# Nanobody variants against Snaclec 27

The target was Snaclec 27 from *Echis ocellatus*.

Target sequence: DQECPPGWSSHEGHCYKVFSEYKTWVDAEQYCTEQENGGHLVSFHNREEVDFVVKLGYTILKADIVWIGLRDFWRECHWEWSNGAQLDYKGWSDEPNCFIVYTVGNKWLHRKCSSTQQFVCKSPA

Starting nanobody, numbered sequentially rather than by an antibody scheme: QLQLVESGGGLVQAGGSMRLSCAASRNIEFIAMGWHRQAPGKQRELVAKIIFEMIGMADSVKGRFTISRDNTKNTVYLQMNSLKVEDTAVYYCAAISPAPTRNYWGQGTQVTVSS

The two are predicted to dock like this:
Amino acid sequence: DQECPPGWSSHEGHCYKVFSEYKTWVDAEQYCTEQENGGHLVSFHNREEVDFVVKLGYTILKADIVWIGLRDFWRECHWEWSNGAQLDYKGWSDEPNCFIVYTVGNKWLHRKCSSTQQFVCKSPA
Amino acid sequence: QLQLVESGGGLVQAGGSMRLSCAASRNIEFIAMGWHRQAPGKQRELVAKIIFEMIGMADSVKGRFTISRDNTKNTVYLQMNSLKVEDTAVYYCAAISPAPTRNYWGQGTQVTVSS
């Protein structure tokens, strides 16, 4: 479970790679699935995994934000911060939103899925 | 597998309050969670959703209902205030698990608002 392809980083049974290319969410997800080892845009299952991926993104690419493997499902409601703070991105309510994570700090945001961002792929080891 | 168990429903007078709980079988911090409801003869509709520090509320309940979570208990809550007869429905807890994307549903809990 420690055997990752060249250029991929190992963490707790999975392989991760940060890509500097800017792609829409759909194109980034497709790109991840097309990697030799397979994969998807990164998903998180615990805080340690988040910290690892955030550090990887910041350290390797100085990327401020990256796509993660979560899309807006159940689009009947508009997203907002739970504490009432305004969202950074001003997308229209009818367009799909996709999720990003800041590589600095513990902030999660969404952007229109049609915008382009750098991204992180995750695959099983 | 993710299992969801709702609780807290029942009978309440219009204008009253009620809190629903949804206990999950695993950590939910990074899972999109939500509440849907289905009134008799109507289609199931989204009431509220939560992921990370972001929430969404249906217009029909905004300002009256609040969604929250307690990650230490793997539990999502729906606080319902100023209840109306129109809020009568079976309320379902739902989750979306990424990679691969799957929807998970609880069995539902009945909320009945009497006038």

Nothing here was measured in a lab; all structures and binding effects are computational predictions.

## A95F

Ala95, in the binder's CDR3, had no assignable contacts because the starting design could not be placed reliably on the target. Swapping in A95F was predicted to give a weaker binder. This variant could not be placed either, leaving the drop unexplained, and the start remained the current lead.

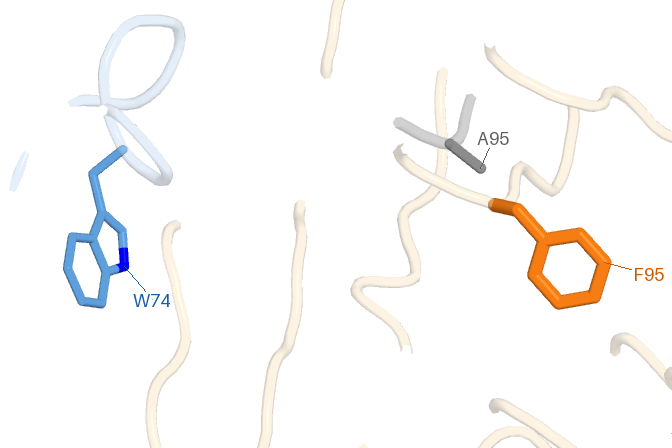
A95F near target Trp74, with the old side chain gray, the new one orange and the target blue. Here and below, any dashes link polar atoms that lie close in one sampled model; some don't hold up in repeat predictions, and the text doesn't count them.

## K49W/M54N/I96V

Lys49 and Met54 in CDR2 and Ile96 in CDR3 also had no established partners. Our model estimated that K49W/M54N/I96V diminished binding. The binding mode stayed uncertain, and no single mutation could be blamed.

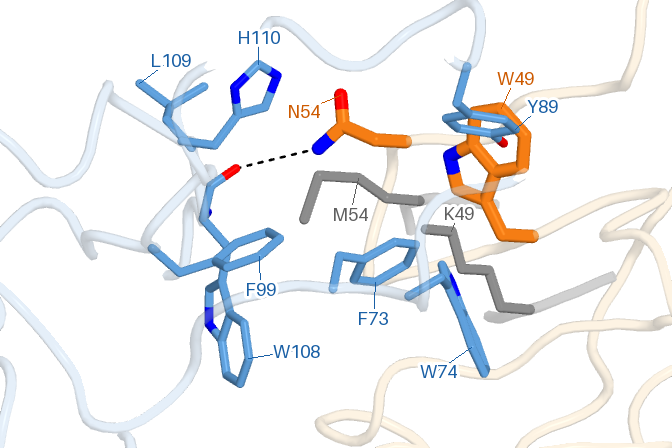
K49W and M54N with target residues including Trp74, Phe99 and Trp108.

## A32K/G34Y/K49Y

This variant enlarged Ala32 and Gly34 in CDR1 and made Lys49 aromatic, again with no trustworthy contacts to start from. Its predicted affinity came out behind the current lead's. No dependable complex emerged to show why.

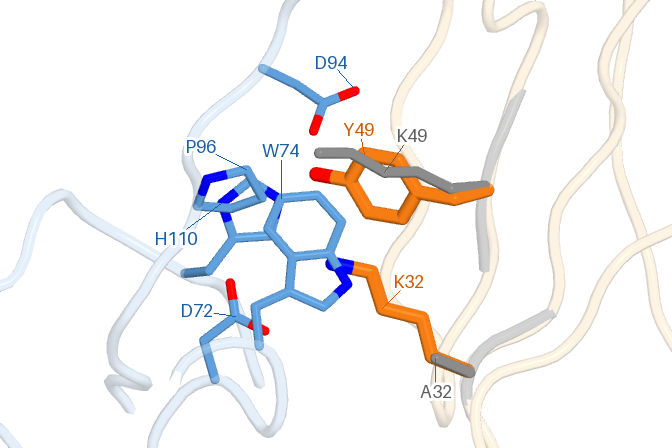
K49Y and A32K near target Asp72, Trp74 and His110, with the old binder laid onto the new pose.

## I51V/M57Y

Two CDR2 residues with unresolved contacts changed: Ile51 lost a methyl group and Met57 became aromatic. With I51V/M57Y, the modelled binder appeared to hold the target more tightly, and it became the current lead.

The complex was now interpretable. Val51 rested against target Trp79 and Phe99, while Tyr57 only grazed target Cys77 and His78. A compact hydrophobe plausibly suited that aromatic patch, although neither mutation was tested alone.

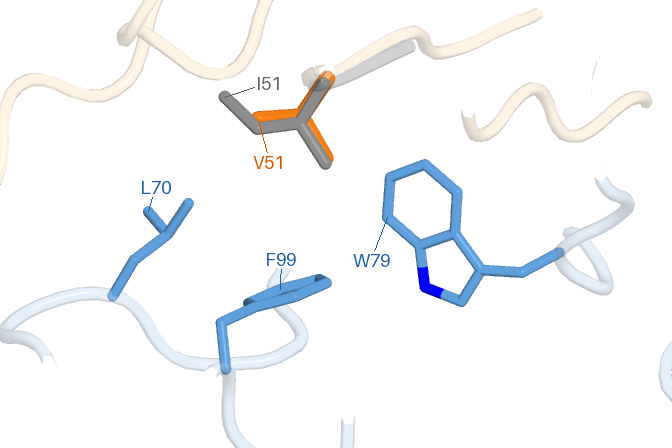
I51V beside target Leu70, Trp79 and Phe99.

## K49L/I55V/T101F

Binder Lys49 formed a salt bridge with target Asp72 and hydrogen bonds to the backbone of Trp74 and Cys77. Ile55 in CDR2 paired backbones with target Glu80, and Thr101 in CDR3 touched target Phe73. Introducing K49L/I55V/T101F was expected to leave a weaker binder.

The placement became uncertain again. Leucine cannot supply lysine's charge or hydrogen bonds, a likely cost, but the other mutations may have contributed.

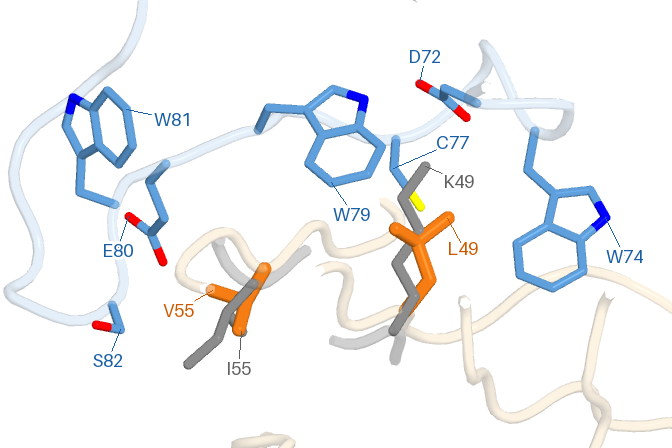
K49L and I55V with target Asp72, Trp74, Cys77, Glu80 and Ser82.

## A32L

Ala32 in CDR1 only just reached target Leu70 and Trp74. Our model estimated that A32L boosted binding greatly, and it was carried forward.

Leu32 lay against target Asp72, Trp74 and Trp79, probably filling space beside the tryptophans that a methyl group had left empty. Binder Phe52 also picked up target Arg47, and binder Ala99 reached target Trp25.

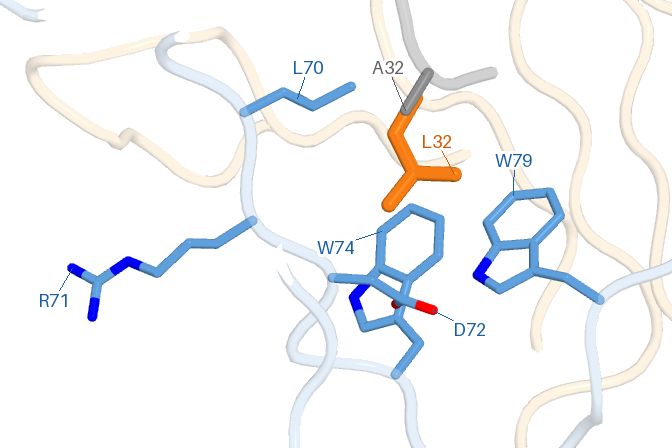
A32L among target Leu70, Asp72, Trp74 and Trp79.

## E29W/A94K/I96W

Glu29 in CDR1 made a salt bridge with target Arg47. In CDR3, Ala94 touched target Trp74, and Ile96 touched both that ring and target Phe73. The computed affinity of E29W/A94K/I96W fell far behind the current lead's.

No reliable arrangement remained. Added bulk and charge beside the two aromatics may have disrupted the fit, and tryptophan could not preserve the salt bridge.

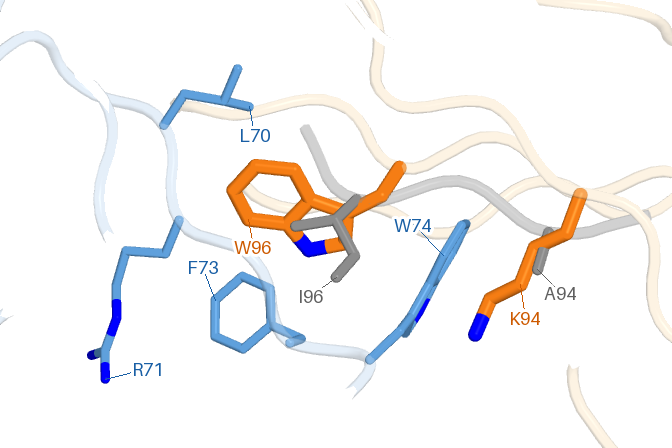
I96W and A94K near target Leu70, Arg71, Phe73 and Trp74.

## A95M

Binder Ala95 made only glancing contact with target Trp74. With A95M, the binder was predicted to hold on far less tightly.

The variant could not be positioned with confidence. Since phenylalanine also fared worse here, the base of CDR3 may have had little room for a large side chain.

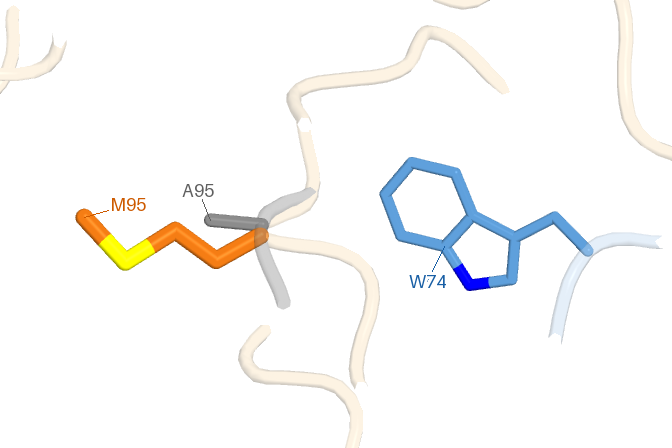
A95M near target Trp74, with the variant laid onto the earlier design's pose.

## E29D/F30Y/N103F

In CDR1, Glu29 paired with target Arg47, while Phe30 covered target Phe44 through Arg47, Val50 and Trp108. Asn103 in CDR3 brushed target Trp74. Swapping in E29D/F30Y/N103F gave a stronger predicted binder, which became the current lead.

Asp29 had no persistent partner, Tyr30 kept the old patch except Arg47, and Phe103 met target Phe73. Binder Leu32 gained target Leu70, and binder Phe52 traded Arg47 for target Leu70 and Phe99. Better hydrophobic packing may have outweighed the lost salt bridge, but the credit belonged to the whole set.

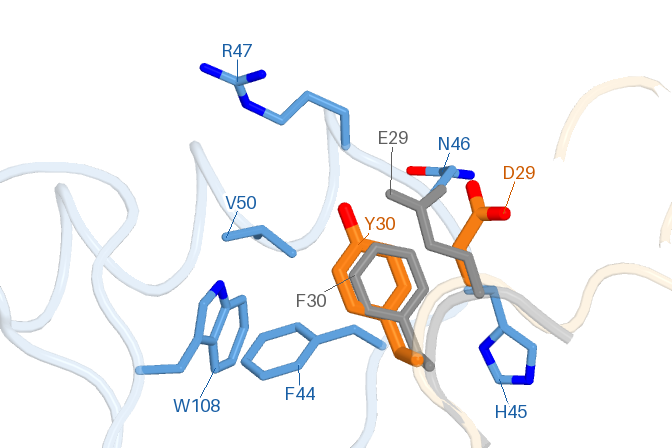
F30Y and E29D with target Phe44, Arg47, Val50 and Trp108.

## M54V

Met54 in CDR2 nestled among target Trp79, Trp81, Leu87 and Phe99. Our model estimated that M54V sharply diminished binding.

Val54 kept both tryptophans and touched target Glu80, but lost Leu87 and Phe99. The short, branched side chain apparently lacked methionine's reach into this hydrophobic cluster.

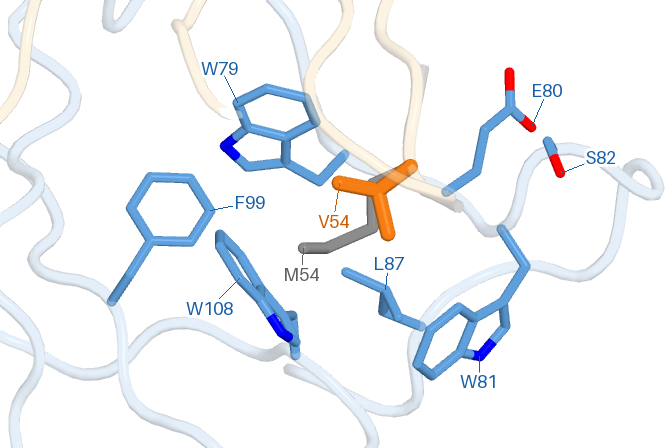
M54V with target Trp79, Trp81, Leu87 and Phe99.

## Y30R/G56N

Binder Tyr30 spanned target Phe44, His45, Asn46, Val50 and Trp108, while Gly56 in CDR2 skimmed target Cys77 through Trp79. Set against the current lead, Y30R/G56N came out far behind in predicted affinity.

Arg30 retained only Phe44 and Trp108, and binder Leu32 lost target Leu70 and Trp79. A new hydrogen bond from Asn56 to target Glu76 seemingly could not repay the lost packing.

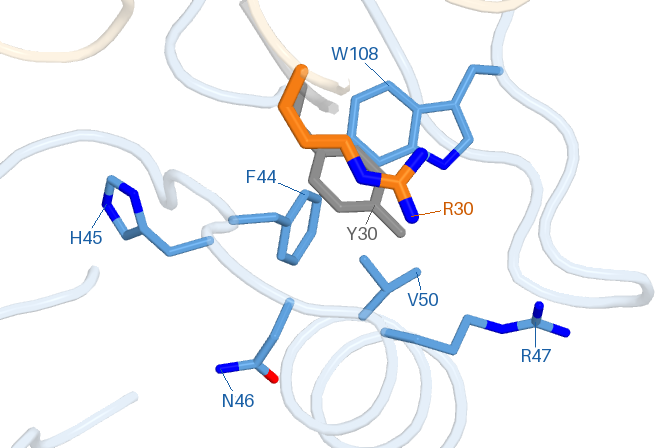
Y30R with target Phe44, His45, Asn46, Val50 and Trp108.

## I55V/I96Y

Binder Ile55 bonded backbone to backbone with target Glu80 and touched Ser82; binder Ile96 leaned on target Phe73 and Trp74. With I55V/I96Y, the modelled binder appeared to bind much less tightly.

Val55 preserved its interactions, whereas Tyr96 lost Trp74, and binder Tyr30, Leu32 and Met54 also shed contacts, though Met54 gained target His110. That made the bulky tyrosine the likelier culprit, without isolating it.

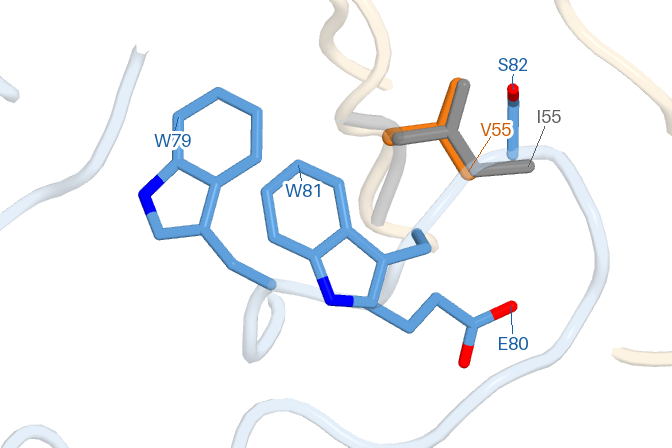
I55V alongside target Trp79, Glu80, Trp81 and Ser82.

## I50F/F52V/T101M

In CDR2, Ile50 lightly touched target Trp79, and Phe52 sat against target Ile68, Leu70, Phe99 and Trp108. Binder Thr101 contacted target Phe73. Introducing I50F/F52V/T101M was predicted to leave a far weaker binder.

Phe50 found no lasting contact, and Val52 kept only Trp108. Met101 added target Trp25, Leu70 and Arg71, but binder Ala99 lost its backbone hydrogen bond to target Gly69. Losing that bond and the Phe52 ring probably outweighed the additions.

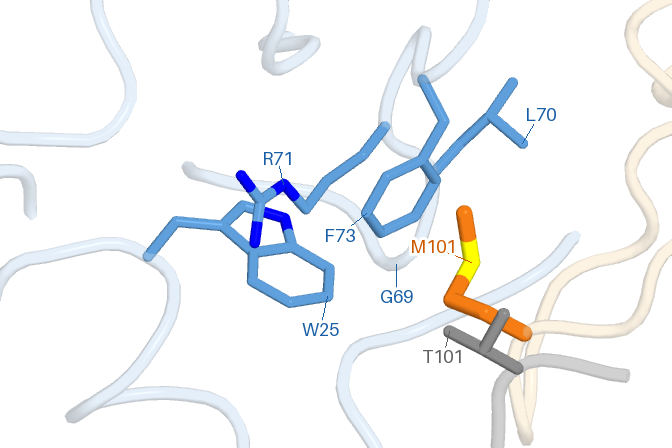
T101M with target Trp25, Gly69, Leu70, Arg71 and Phe73.

## A94V

Ala94 in CDR3 rested on target Trp74. Our model estimated that A94V greatly reduced binding.

Val94 still touched that ring, but binder Lys49 switched a hydrogen bond from the backbone of target Trp74 to that of Glu76, and binder Pro98 lost target Gly69. The extra bulk may have nudged a snug interface out of register.

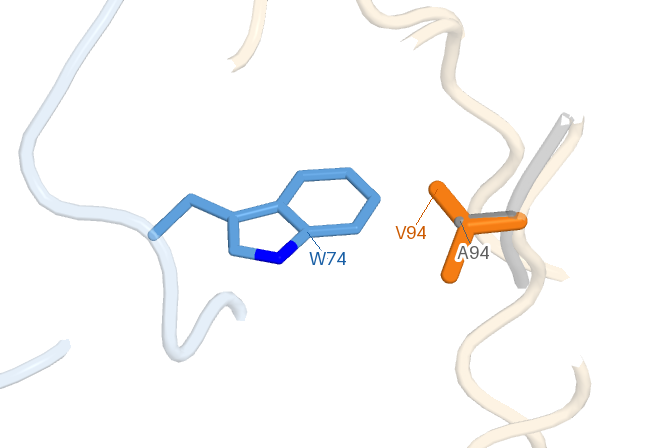
A94V beside target Trp74.

## A99Y

Ala99 in CDR3 fitted against target Trp25, His40 and Gly69, with a backbone hydrogen bond to the glycine. The computed affinity of A99Y trailed the current lead's by a wide margin.

Tyr99 kept that bond and added one to His40, but stopped packing against Trp25 and Gly69. Binder Pro98 and Pro100 lost target Gly69 and His40, respectively, suggesting that the large ring displaced the loop.

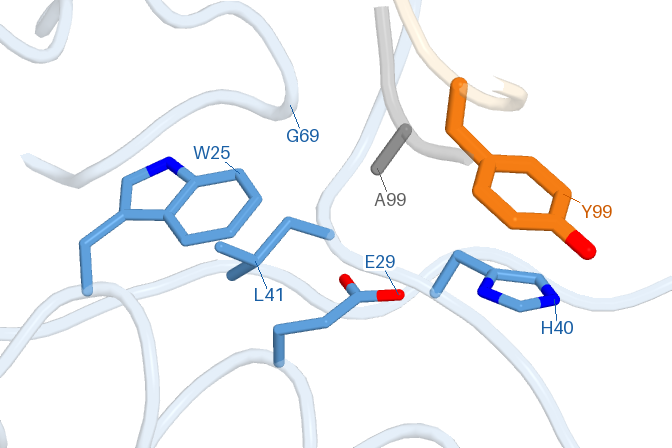
A99Y with target Trp25, His40 and Gly69.

## V51L

Val51 in CDR2 contacted target Trp79 and Phe99. With V51L, the binder was expected to grip far less tightly.

Leu51 additionally reached target Leu70 and Trp108, but neighboring binder Phe52 lost target Leu70 and Phe99. Leucine probably crowded the ring, consistent with the poorer showing of the Ile51 designs.

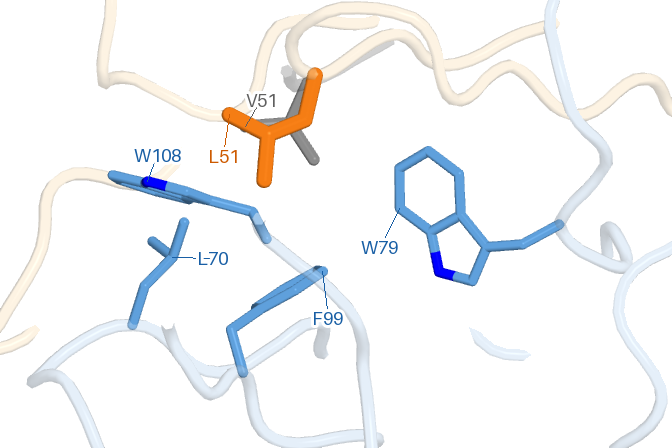
V51L with target Leu70, Trp79, Phe99 and Trp108.

## The resulting design: E29D/F30Y/A32L/I51V/M57Y/N103F

The best design combined I51V/M57Y, A32L and E29D/F30Y/N103F. It was predicted to bind far better than the start, with moderate confidence in the modelled interface.

Final sequence: QLQLVESGGGLVQAGGSMRLSCAASRNIDYILMGWHRQAPGKQRELVAKIVFEMIGYADSVKGRFTISRDNTKNTVYLQMNSLKVEDTAVYYCAAISPAPTRFYWGQGTQVTVSS

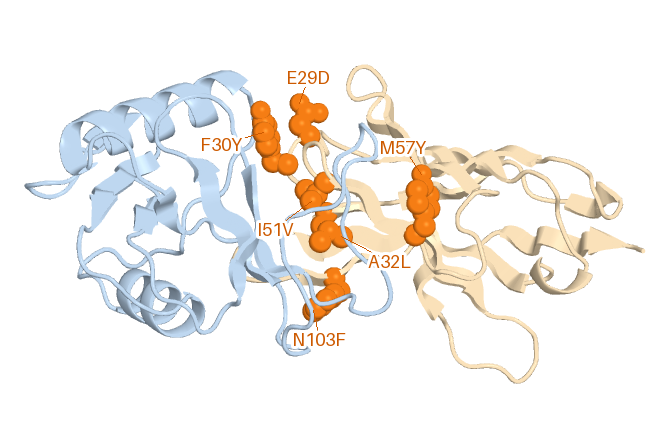
The final complex, with the target pale blue, the binder pale orange and side chains differing from the start as orange spheres.

## What this target wants from a binder

The predictions favored closely fitted hydrophobic side chains on the target's aromatic surface. In CDR1, that meant an aromatic at 30 against target Phe44 and Trp108, and leucine at 32 beside target Trp74 and Trp79. In CDR2, it meant compact Val51, aromatic Phe52 and long, flexible Met54 around target Phe99. In CDR3, alanines were preferred at 94, 95 and 99, with Ile96 and Phe103 against target Phe73.

The modelled polar anchors were salt bridges from binder Lys49 and Lys62 to target Asp72 and Glu80, respectively, and backbone hydrogen bonds from binder Glu53, Ile55 and Ala99 to target Ser82, Glu80 and Gly69. Every replacement of Lys49 or Ile96 fared worse, though always alongside other mutations.

The predictions argued most directly against enlarging those CDR3 alanines or Val51 and against shortening Met54, and more tentatively against removing the rings at 30 and 52. Extra contacts at one position were generally a poor trade when neighboring residues lost theirs.